The target is a DUF3299 domain-containing protein from Alphaproteobacteria.

Target sequence: MQSCRPFPGAVVAAVVIGWAMWATAQDYGQDYEQDAASVTAEGADAAIDEEPHERMDYRDALELGITPALPEIEDAVSWDLLITSTLGYDERFDELRPMFPPEVRALAGTQVKIVGFNIPLDSSGHRILLSLISPSCPFCLPGGPETVVEVEAVESIGMQLEPIILEGTFELIGDGVWTGRYFYRLTGARRIS

Starting antibody Fv, numbered sequentially along each chain: VH: EVKLVESGEGLVKPGGSLKLSCAASGFKVGDAYMSWVRQTPEKRLDWVAYIMMGSDIPYYADTVKGRFTISRDNARNTLYLQMSSLKSEDTAMYYCTRVSFAIEDDDDFVWGTGTTVTVSS VL: DIVMTQSQKFMSTSVGDRVSVTCKASQNYFDEVAWYQQKSGQSPKVVIYSANTRASGVPDRFTGSGSGTDFTLTISNVQSEDLAEYFCHQHWLHYSTFGGGTKLEIK

In silico complex, binder last:
């Protein structure tokens, strides 16, 4: 169980979190002790004990502006659509299976364009995950298999932190038994941005 | 063959500092997801920190955030854990690990032999 | 946050028996669950990864199973050298959580 406290609601004077904790307090070589004093930094409203230690759903992080959103790209597949796929219990096989909505199923086998963040799967750059969720979000809970696309790229995709746009053949993974892996694959993929 | 060898063990007082090193051979640390995991005297395994493949983005467990820094030196093929503001709860055997979430074979599950950190007043 | 629970902290069995060590995840992202064997004085050693794939050199009496939130390590025909503590581990990027461990004793 994480020891972080819940992020304060909107009513709670707003604001808080300075990001700064990342850089600042690392140099102290002392035993831990809670200080309620406002000696070092704070402003009036607060900051008292309000830190968002608890991780949150990525959609809340986007709404709060603490993680970067993907840009909107003309004619690209919408992540609002892709995240509607779920795991469901299939009584016919007594097992979990991906449940793809008809609009998602209609994409299978087609050439599509998708924007996302690059998460490498190996050092070659030919295998990556294309992610809805920025890997740099400090407060995000992970998304599930609906939030990523496994990519097989025809040329090595270089590292960068900014979103990339890929084009390739869209495939559904696990149209049978759920294998504990991804929902989506993009094959023959090529970076176009 | 892939190997990880930790060093930097020590006995320190609360509030002290210590830097752990992990020398890697058989692969490049920049080409892998690297982490530190510790095992407490009660045998509980706790993840401590990660550093992403191909970038310097670090991640920390809440219990060490602001006190520990993970880093790597690709030229020396070495992973580091700089520990500051040590507490008695940080007493553990510290392991350097290579772990992949897209598993191709068991070579992606490499643990070092561990190095001991003791924080005692 | 993800919690991995191994409800049995201690199990005792005899050579030749079959035992199952269980692990329950509070959330499942990708079935990236590994099982580690740790013998006294040694580093943990992976025996199963990706829930059901046996690591190189591990006897085929070790079997991993499960998906979703319920995962099991089964050891058939238990041998005396299987005396160890067994941990489950789920990870996704920096989200890494170990179970509390199950100590297997062989009579």
């Amino acid at each position: 169980m994480q020891s972080c406290r819940p992020f304060p609601g909107a009513v709670v004077a707003a604001v808080v979190i300075g990001w700064a904790m990342w850089a600042t307090a690392q140099d102290y070589g002392q035993d831990y002790e809670q200080d309620a004093a406002s000696v070092t930094a704070e402003g009036a409203d607060a900051a008292i004990d309000e830190e968002p230690h608890e991780r949150m759903d990525y959609r809340d992080a986007l709404e709060l502006g603490i993680t970067p959103a993907l840009p909107e790209i003309e004619d690209a597949v919408s992540w609002d659509l892709l995240i509607t796929s779920t795991l469901g219990y299939d009584e016919r096989f007594d097992e979990l299976r991906p449940m793809f909505p008809p609009e998602v199923r209609a994409l299978a086998g087609t050439q599509v364009k998708i924007v996302g963040f690059n998460i490498p799967l190996d050092s070659s750059g030919h295998r990556i995950l294309l992610s809805l969720i920025s890997p740099s979000c400090p407060f995000c809970l992970p998304g599930g298999p609906e939030t990523v696309v496994e990519v097989e790229a025809v040329e090595s995709i270089g590292m960068q932190l900014e979103p990339i746009i890929l084009e390739g053949t869209f495939e559904l993974i696990g149209d049978g038994v759920w294998t504990g892996r991804y929902f989506y694959r993009l094959t023959g993929a090529r970076r176009i941005s | 063959e892939v190997k990880l060898v930790e060093s930097g063990e020590g006995l320190v007082k609360p509030g002290g500092s210590l830097k752990l090193s992990c020398a890697a051979s058989g692969f490049k640390v920049g080409d892998a997801y690297m982490s530190w995991v510790r095992q407490t005297p009660e045998k509980r395994l706790d993840w401590v920190a990660y550093i992403m493949m191909g970038s310097d983005i670090p991640y920390y467990a809440d219990t060490v955030k602001g006190r520990f820094t993970i880093s790597r030196d690709n030229a020396r093929n070495t992973l580091y854990l700089q520990m500051s503001s040590l507490k008695s709860e940080d007493t553990a055997m510290y392991y350097c690990t290579r772990v992949s979430f897209a598993i191709e074979d068991d070579d992606d599950f490499v643990w070092g032999t561990g190095t001991t950190v003791t924080v005692s007043s | 946050d993800i919690v991995m629970t191994q409800s049995q902290k201690f199990m005792s069995t005899s050579v030749g028996d079959r035992v199952s060590v269980t692990c329950k995840a509070s959330q499942n992202y990708f079935d990236e669950v590994a099982w580690y064997q740790q013998k006294s004085g040694q580093s943990p050693k992976v025996v199963i990864y990706s829930a059901n794939t046996r690591a190189s050199g591990v006897p085929d009496r070790f079997t991993g199973s499960g998906s979703g939130t319920d995962f099991t390590l089964t050891i058939s025909n238990v041998q005396s050298e299987d005396l160890a503590e067994y941990f489950c581990h789920q990870h996704w990027l920096h989200y890494s959580t170990f179970g509390g461990g199950t100590k297997l004793e062989i009579k």

Every structure and binding effect here is computed rather than measured.

## Mutant 1

Heavy M53, in CDR-H2, rests against target P120 and D122. Is heavy M53→K a predicted gain, loss, or wash?

A large loss, so the starting design stays. No reliable binding pose emerges. Although target D122 is acidic, this spot may favor methionine's nonpolar packing over a charged tip.

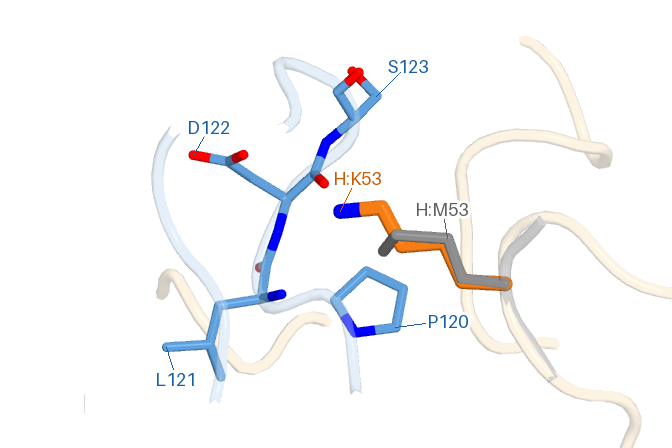
Heavy M53→K overlaid on the earlier pose, with the old side chain gray, the new one orange and target P120 to S123 blue. Throughout, dashed lines are the polar contacts of just the one model drawn; the text follows the consensus of the predictions, so the two can differ.

## Mutant 2

Light F30, in CDR-L1, lies against target G144, P145, V148 and Y182. What happens to predicted binding with light F30→E?

It drops sharply, and the antibody cannot be placed with confidence. A carboxylate is probably costly to bury against this largely nonpolar patch.

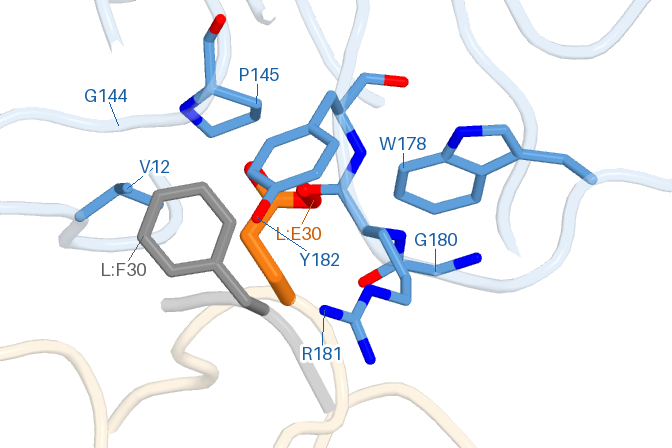
Light F30→E with target G144, P145, W178, R181 and Y182.

## Mutant 3

Heavy D31, in CDR-H1, touches target S123. In what direction, if any, would heavy D31→Q move modelled binding?

Downward. Glutamine still touches S123, but the pose shifts. Heavy E104 loses its salt bridge to target R127, heavy A102 leaves target L121, and light W92 leaves target P142. These losses may outweigh a new contact between heavy M53 and target M159.

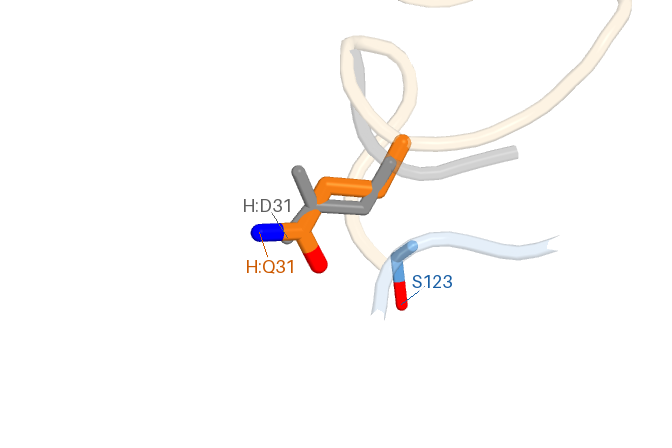
Heavy D31→Q beside target S123.

## Mutant 4

Heavy Y33, in CDR-H1, hydrogen-bonds to the target P120 backbone, while heavy I103, in CDR-H3, grazes target R181. Is heavy Y33→R with heavy I103→L predicted to be better, worse, or the same?

Far worse, with no dependable pose. Losing the tyrosine's hydrogen bond is a plausible cause, but this mutant cannot separate the two mutations.

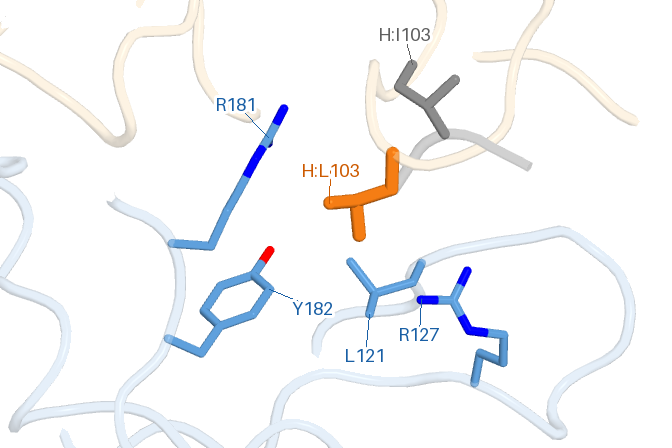
Heavy I103→L with target L121, R127, R181 and Y182.

## Mutant 5

In CDR-H3, heavy A102 touches target L121, and heavy I103 only brushes target R181. Should we expect heavy A102→E with heavy I103→P to be a downgrade?

No, a predicted upgrade, and both mutations carry forward into the best design so far. Heavy E102 packs against target L121, R181 and Y182, forms a salt bridge with R127 and hydrogen-bonds to Y182. Heavy P103 still only brushes R181.

The new bonds seem to outweigh the like charge of nearby target E150 and some packing lost by heavy M53 and F101 as the pose shifts. Proline may also stiffen the loop, so neither mutation earns sole credit.

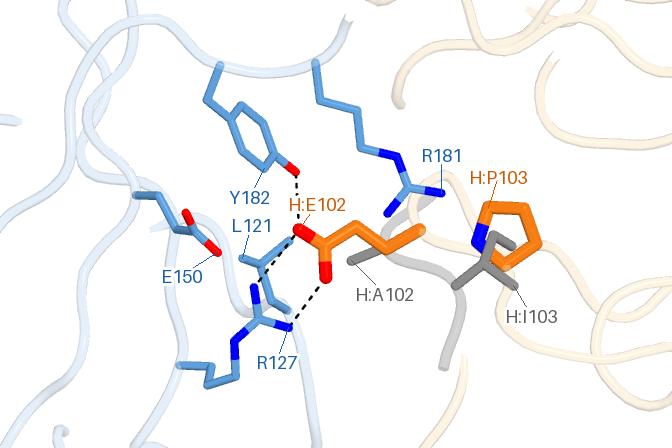
Heavy A102→E and I103→P with target L121, R127, E150, R181 and Y182.

## Mutant 6

Light Y29, in CDR-L1, leans on target P142. Will light Y29→I let the antibody engage more strongly?

No, less strongly in the prediction. Isoleucine finds no lasting contact, and in the shifted pose heavy Y59 loses its hydrogen bond to the target P135 backbone. A flat aromatic ring probably covers proline better than a shorter, branched side chain.

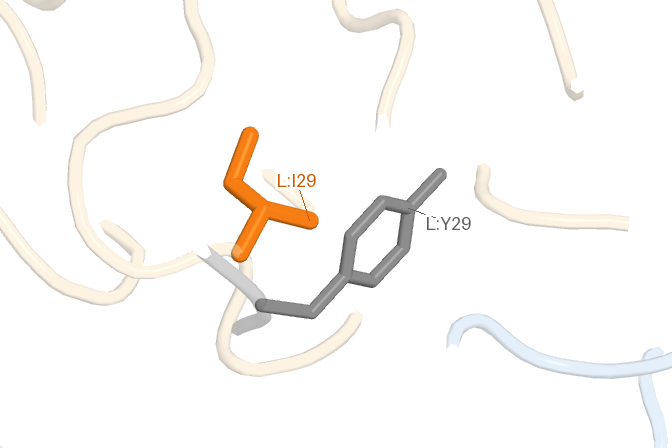
Light Y29→I, with the old binder overlaid on the new pose and no target residue close enough to draw.

## Mutant 7

With CDR-H3 changed, heavy D31 still touches target S123. In this setting, is heavy D31→Q a predicted gain, loss, or wash?

A large loss. The S123 contact survives, but the pose shifts, parting heavy S55 from target M159 and light I2 from target P142. Aspartate's charge or shortness may help seat the antibody, though the local contact does not show how.

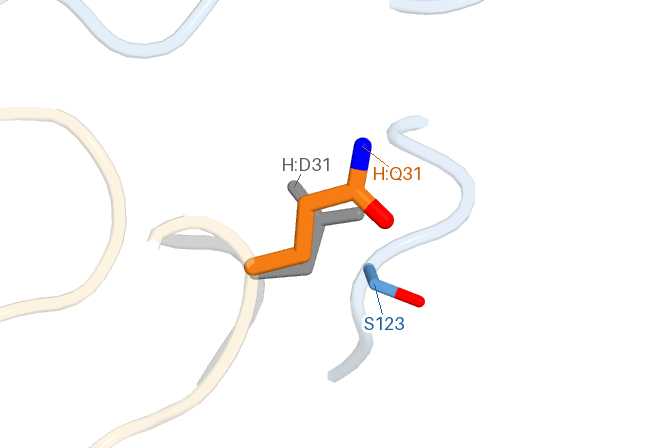
Heavy D31→Q near target S123, with the old binder overlaid on the new pose.

## Mutant 8

Heavy P103 skims target R181. Light Y95, in CDR-L3, contacts target R55 and P142 and hydrogen-bonds to the C140 backbone. What happens to computed binding with heavy P103→D and light Y95→N?

It falls steeply. Heavy D103 gains a salt bridge to R181, but light N95 keeps only the P142 contact, and heavy Y59 loses its bond to target P135. Removing the tyrosine, loosening CDR-H3, or both could be responsible.

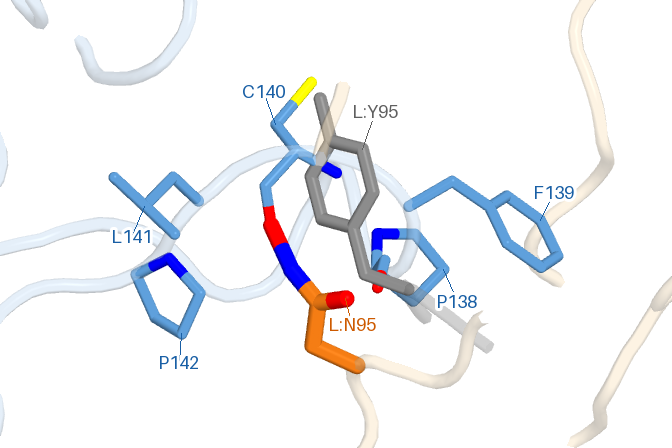
Light Y95→N near target P138 to P142, with the old binder overlaid on the new pose.

## Mutant 9

Heavy D31→L puts a nonpolar side chain where aspartate meets target S123. Which way, if any, does predicted binding move?

Far downward. Leucine also meets S123, but as the pose shifts, heavy S55 leaves target M159 and heavy E102 stops packing against target R181. Since glutamine fares badly too, a small, acidic residue seems preferred here.

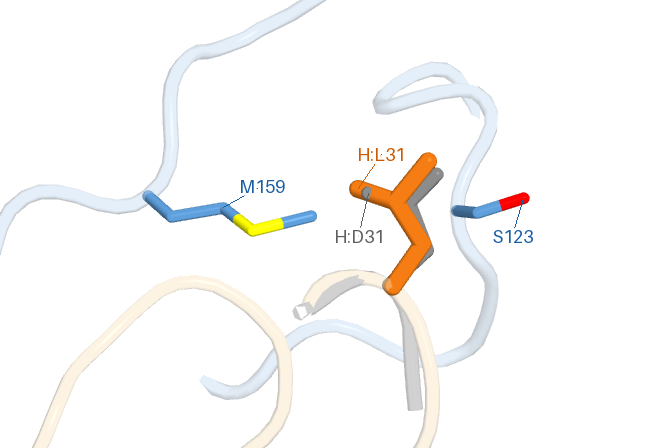
Heavy D31→L near target S123 and M159, with the old binder overlaid on the new pose.

## Mutant 10

Heavy Y33→R, now on its own, replaces the tyrosine bonded to the target P120 backbone. Is its predicted binding better, worse, or the same as that of the best design so far?

Worse. Arginine holds no consistent contact, and light F30 slips off target Y182. A new hydrogen bond between heavy D31 and target S123 apparently cannot compensate. Tyrosine's rigid ring likely positions a hydrogen-bond donor better than a flexible arginine does.

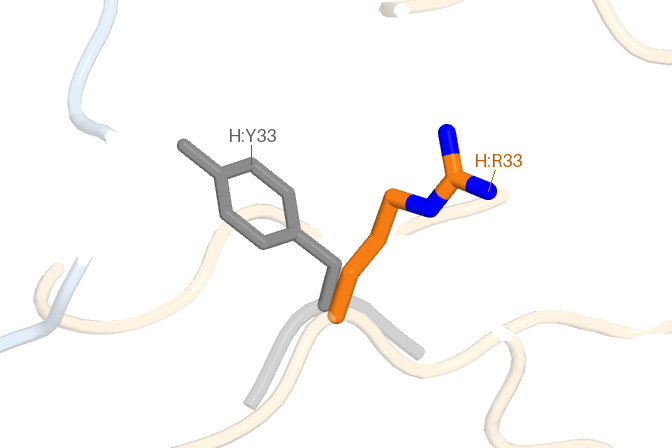
Heavy Y33→R, with the old binder overlaid on the new pose and no target residue within drawing range.

## Mutant 11

Light F30 now contacts target G144, P145, V148, R181 and Y182. Should light F30→W be considered a downgrade?

No, it is predicted to be essentially a lateral move, and phenylalanine stays. Tryptophan keeps only G144 and P145. In the shifted pose, heavy W47 gains target P138 and heavy M52 and I57 gain target M159, while heavy Y59 loses its backbone bond. Gains and losses may roughly cancel.

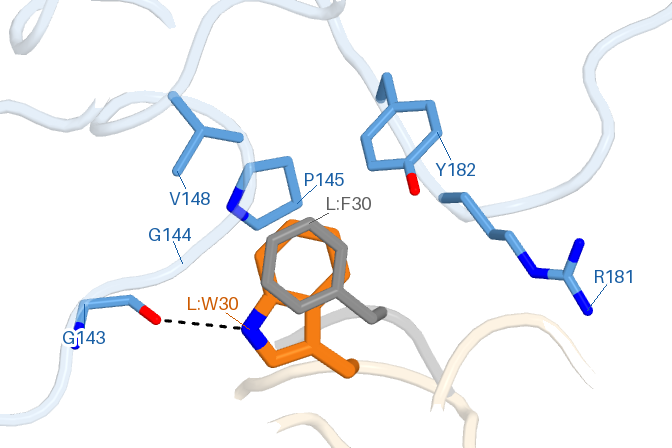
Light F30→W near target G144, P145, V148, R181 and Y182, with the old binder overlaid on the new pose.

## Mutant 12

Heavy M53 now sits against target D122 and S123. Is heavy M53→R expected to strengthen binding?

No, predicted binding is much weaker, and no trustworthy pose appears. As with lysine, a neighboring target aspartate does not seem enough to make a positive charge welcome.

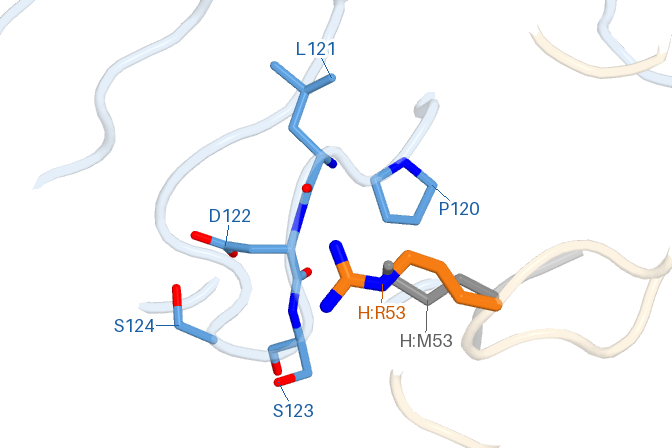
Heavy M53→R overlaid on the earlier pose, with target P120 to S124.

## Mutant 13

Light F30→T puts a small hydroxyl-bearing side chain in place of the ring that contacts target G144, P145, V148, R181 and Y182. Gain, loss, or wash?

A predicted gain, and the mutation joins the best design so far. Threonine hydrogen-bonds to the target G180 backbone. As the pose shifts, light W92 takes over target G144 and P145 and light N28 meets target L87, although light L93 leaves target I119.

The smaller residue may give light W92 room to cover the patch. This also suggests that glutamate's problem here is its charge more than the missing ring.

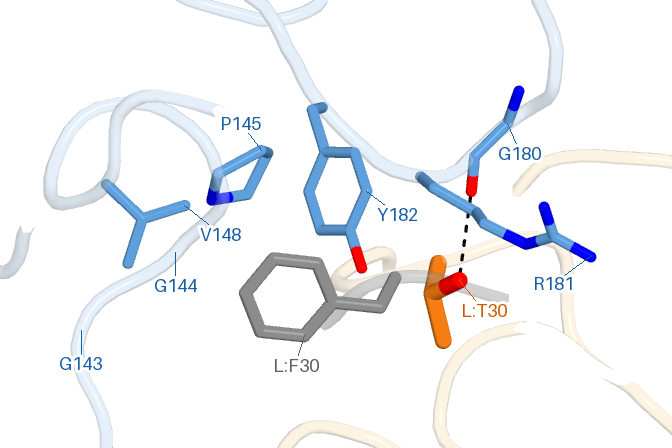
Light F30→T with target G144, P145, G180, R181 and Y182.

## Mutant 14

In the best design so far, heavy M53 touches target D122. What happens to modelled binding with heavy M53→N?

It goes down a long way. Asparagine keeps the D122 contact, but the pose shifts and heavy M52 comes off target P135. The contacts hardly explain so large a drop. Together with lysine and arginine, the result suggests that methionine's nonpolar character matters.

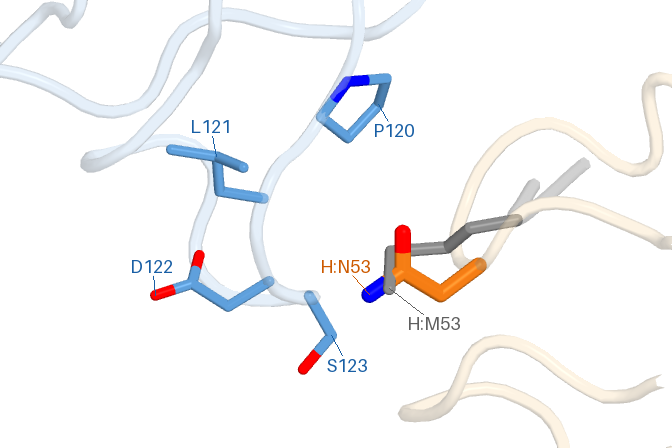
Heavy M53→N with target P120 to S123.

## Mutant 15

Light L93, in CDR-L3, now makes only glancing contact with target L129. In what direction, if any, would light L93→W move predicted binding?

Downward. Tryptophan reaches target I119, I133 and P142, but light Y95 loses its hydrogen bond to the target C140 backbone. The added bulk may push the loop out of position, costing more than the extra packing returns.

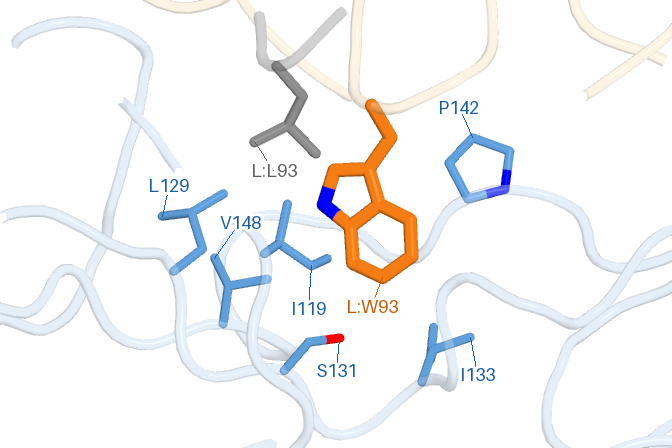
Light L93→W with target I119, L129, I133 and P142.

## Mutant 16

Heavy E102 pairs with target R127, hydrogen-bonds to Y182 and packs against L121, R181 and Y182. Light D31, in CDR-L1, rests on target G180 and bonds to it backbone to backbone. Is heavy E102→G with light D31→N predicted to be better, worse, or the same?

Worse, and the pose is different. Heavy G102 offers only a backbone hydrogen bond to R181, while light N31 keeps the G180 bond without the packing. Losing glutamate's network is the likelier cause, though neither mutation is tested alone.

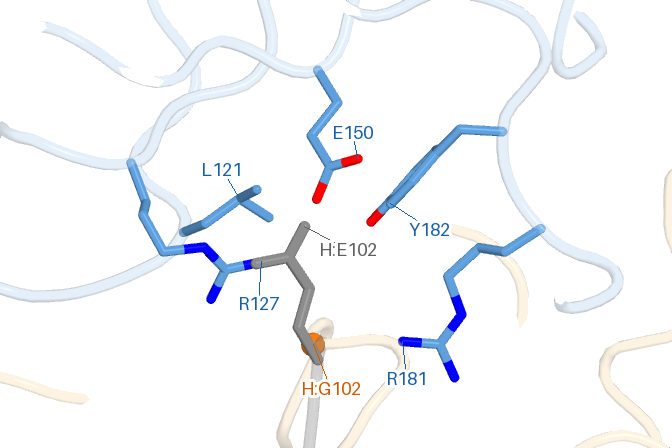
Heavy E102→G with target L121, R127, E150, R181 and Y182.

## What the predictions favor

The best design overall carries heavy A102→E, heavy I103→P and light F30→T. It is predicted to bind far better than the start, with a confidently modelled interface.

Final sequence: VH: EVKLVESGEGLVKPGGSLKLSCAASGFKVGDAYMSWVRQTPEKRLDWVAYIMMGSDIPYYADTVKGRFTISRDNARNTLYLQMSSLKSEDTAMYYCTRVSFEPEDDDDFVWGTGTTVTVSS VL: DIVMTQSQKFMSTSVGDRVSVTCKASQNYTDEVAWYQQKSGQSPKVVIYSANTRASGVPDRFTGSGSGTDFTLTISNVQSEDLAEYFCHQHWLHYSTFGGGTKLEIK

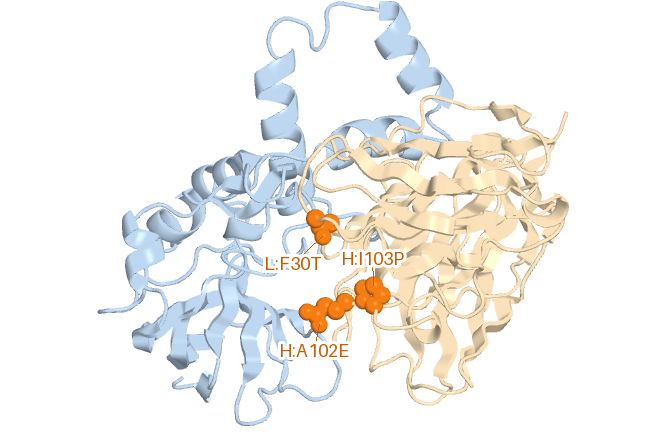
The final complex, with the target pale blue, the binder pale orange and the side chains that differ from the start as orange spheres.

The predictions favor acidic residues facing the target's arginines: heavy E102, introduced alongside heavy P103, at R127, with light E32 at R181 and heavy D62 at R55 as untested supporting contacts. They also favor hydrogen bonds to the target's loop backbones, from heavy Y33 to P120, heavy Y59 to P135, light Y95 to C140 and the small light T30 to G180.

Aromatic residues supply much of the packing, with light Y29 and W92 on the target's P142 to P145 stretch and heavy F101 on target I119, L121 and L129. Among the residues tried, methionine does best at heavy 53 and aspartate at heavy 31.

The predictions disfavor basic or polar replacements for heavy M53, larger neutral ones for heavy D31, arginine at heavy 33, isoleucine at light 29, glutamate at light 30, and bulk at light 93 that comes at the cost of a backbone hydrogen bond.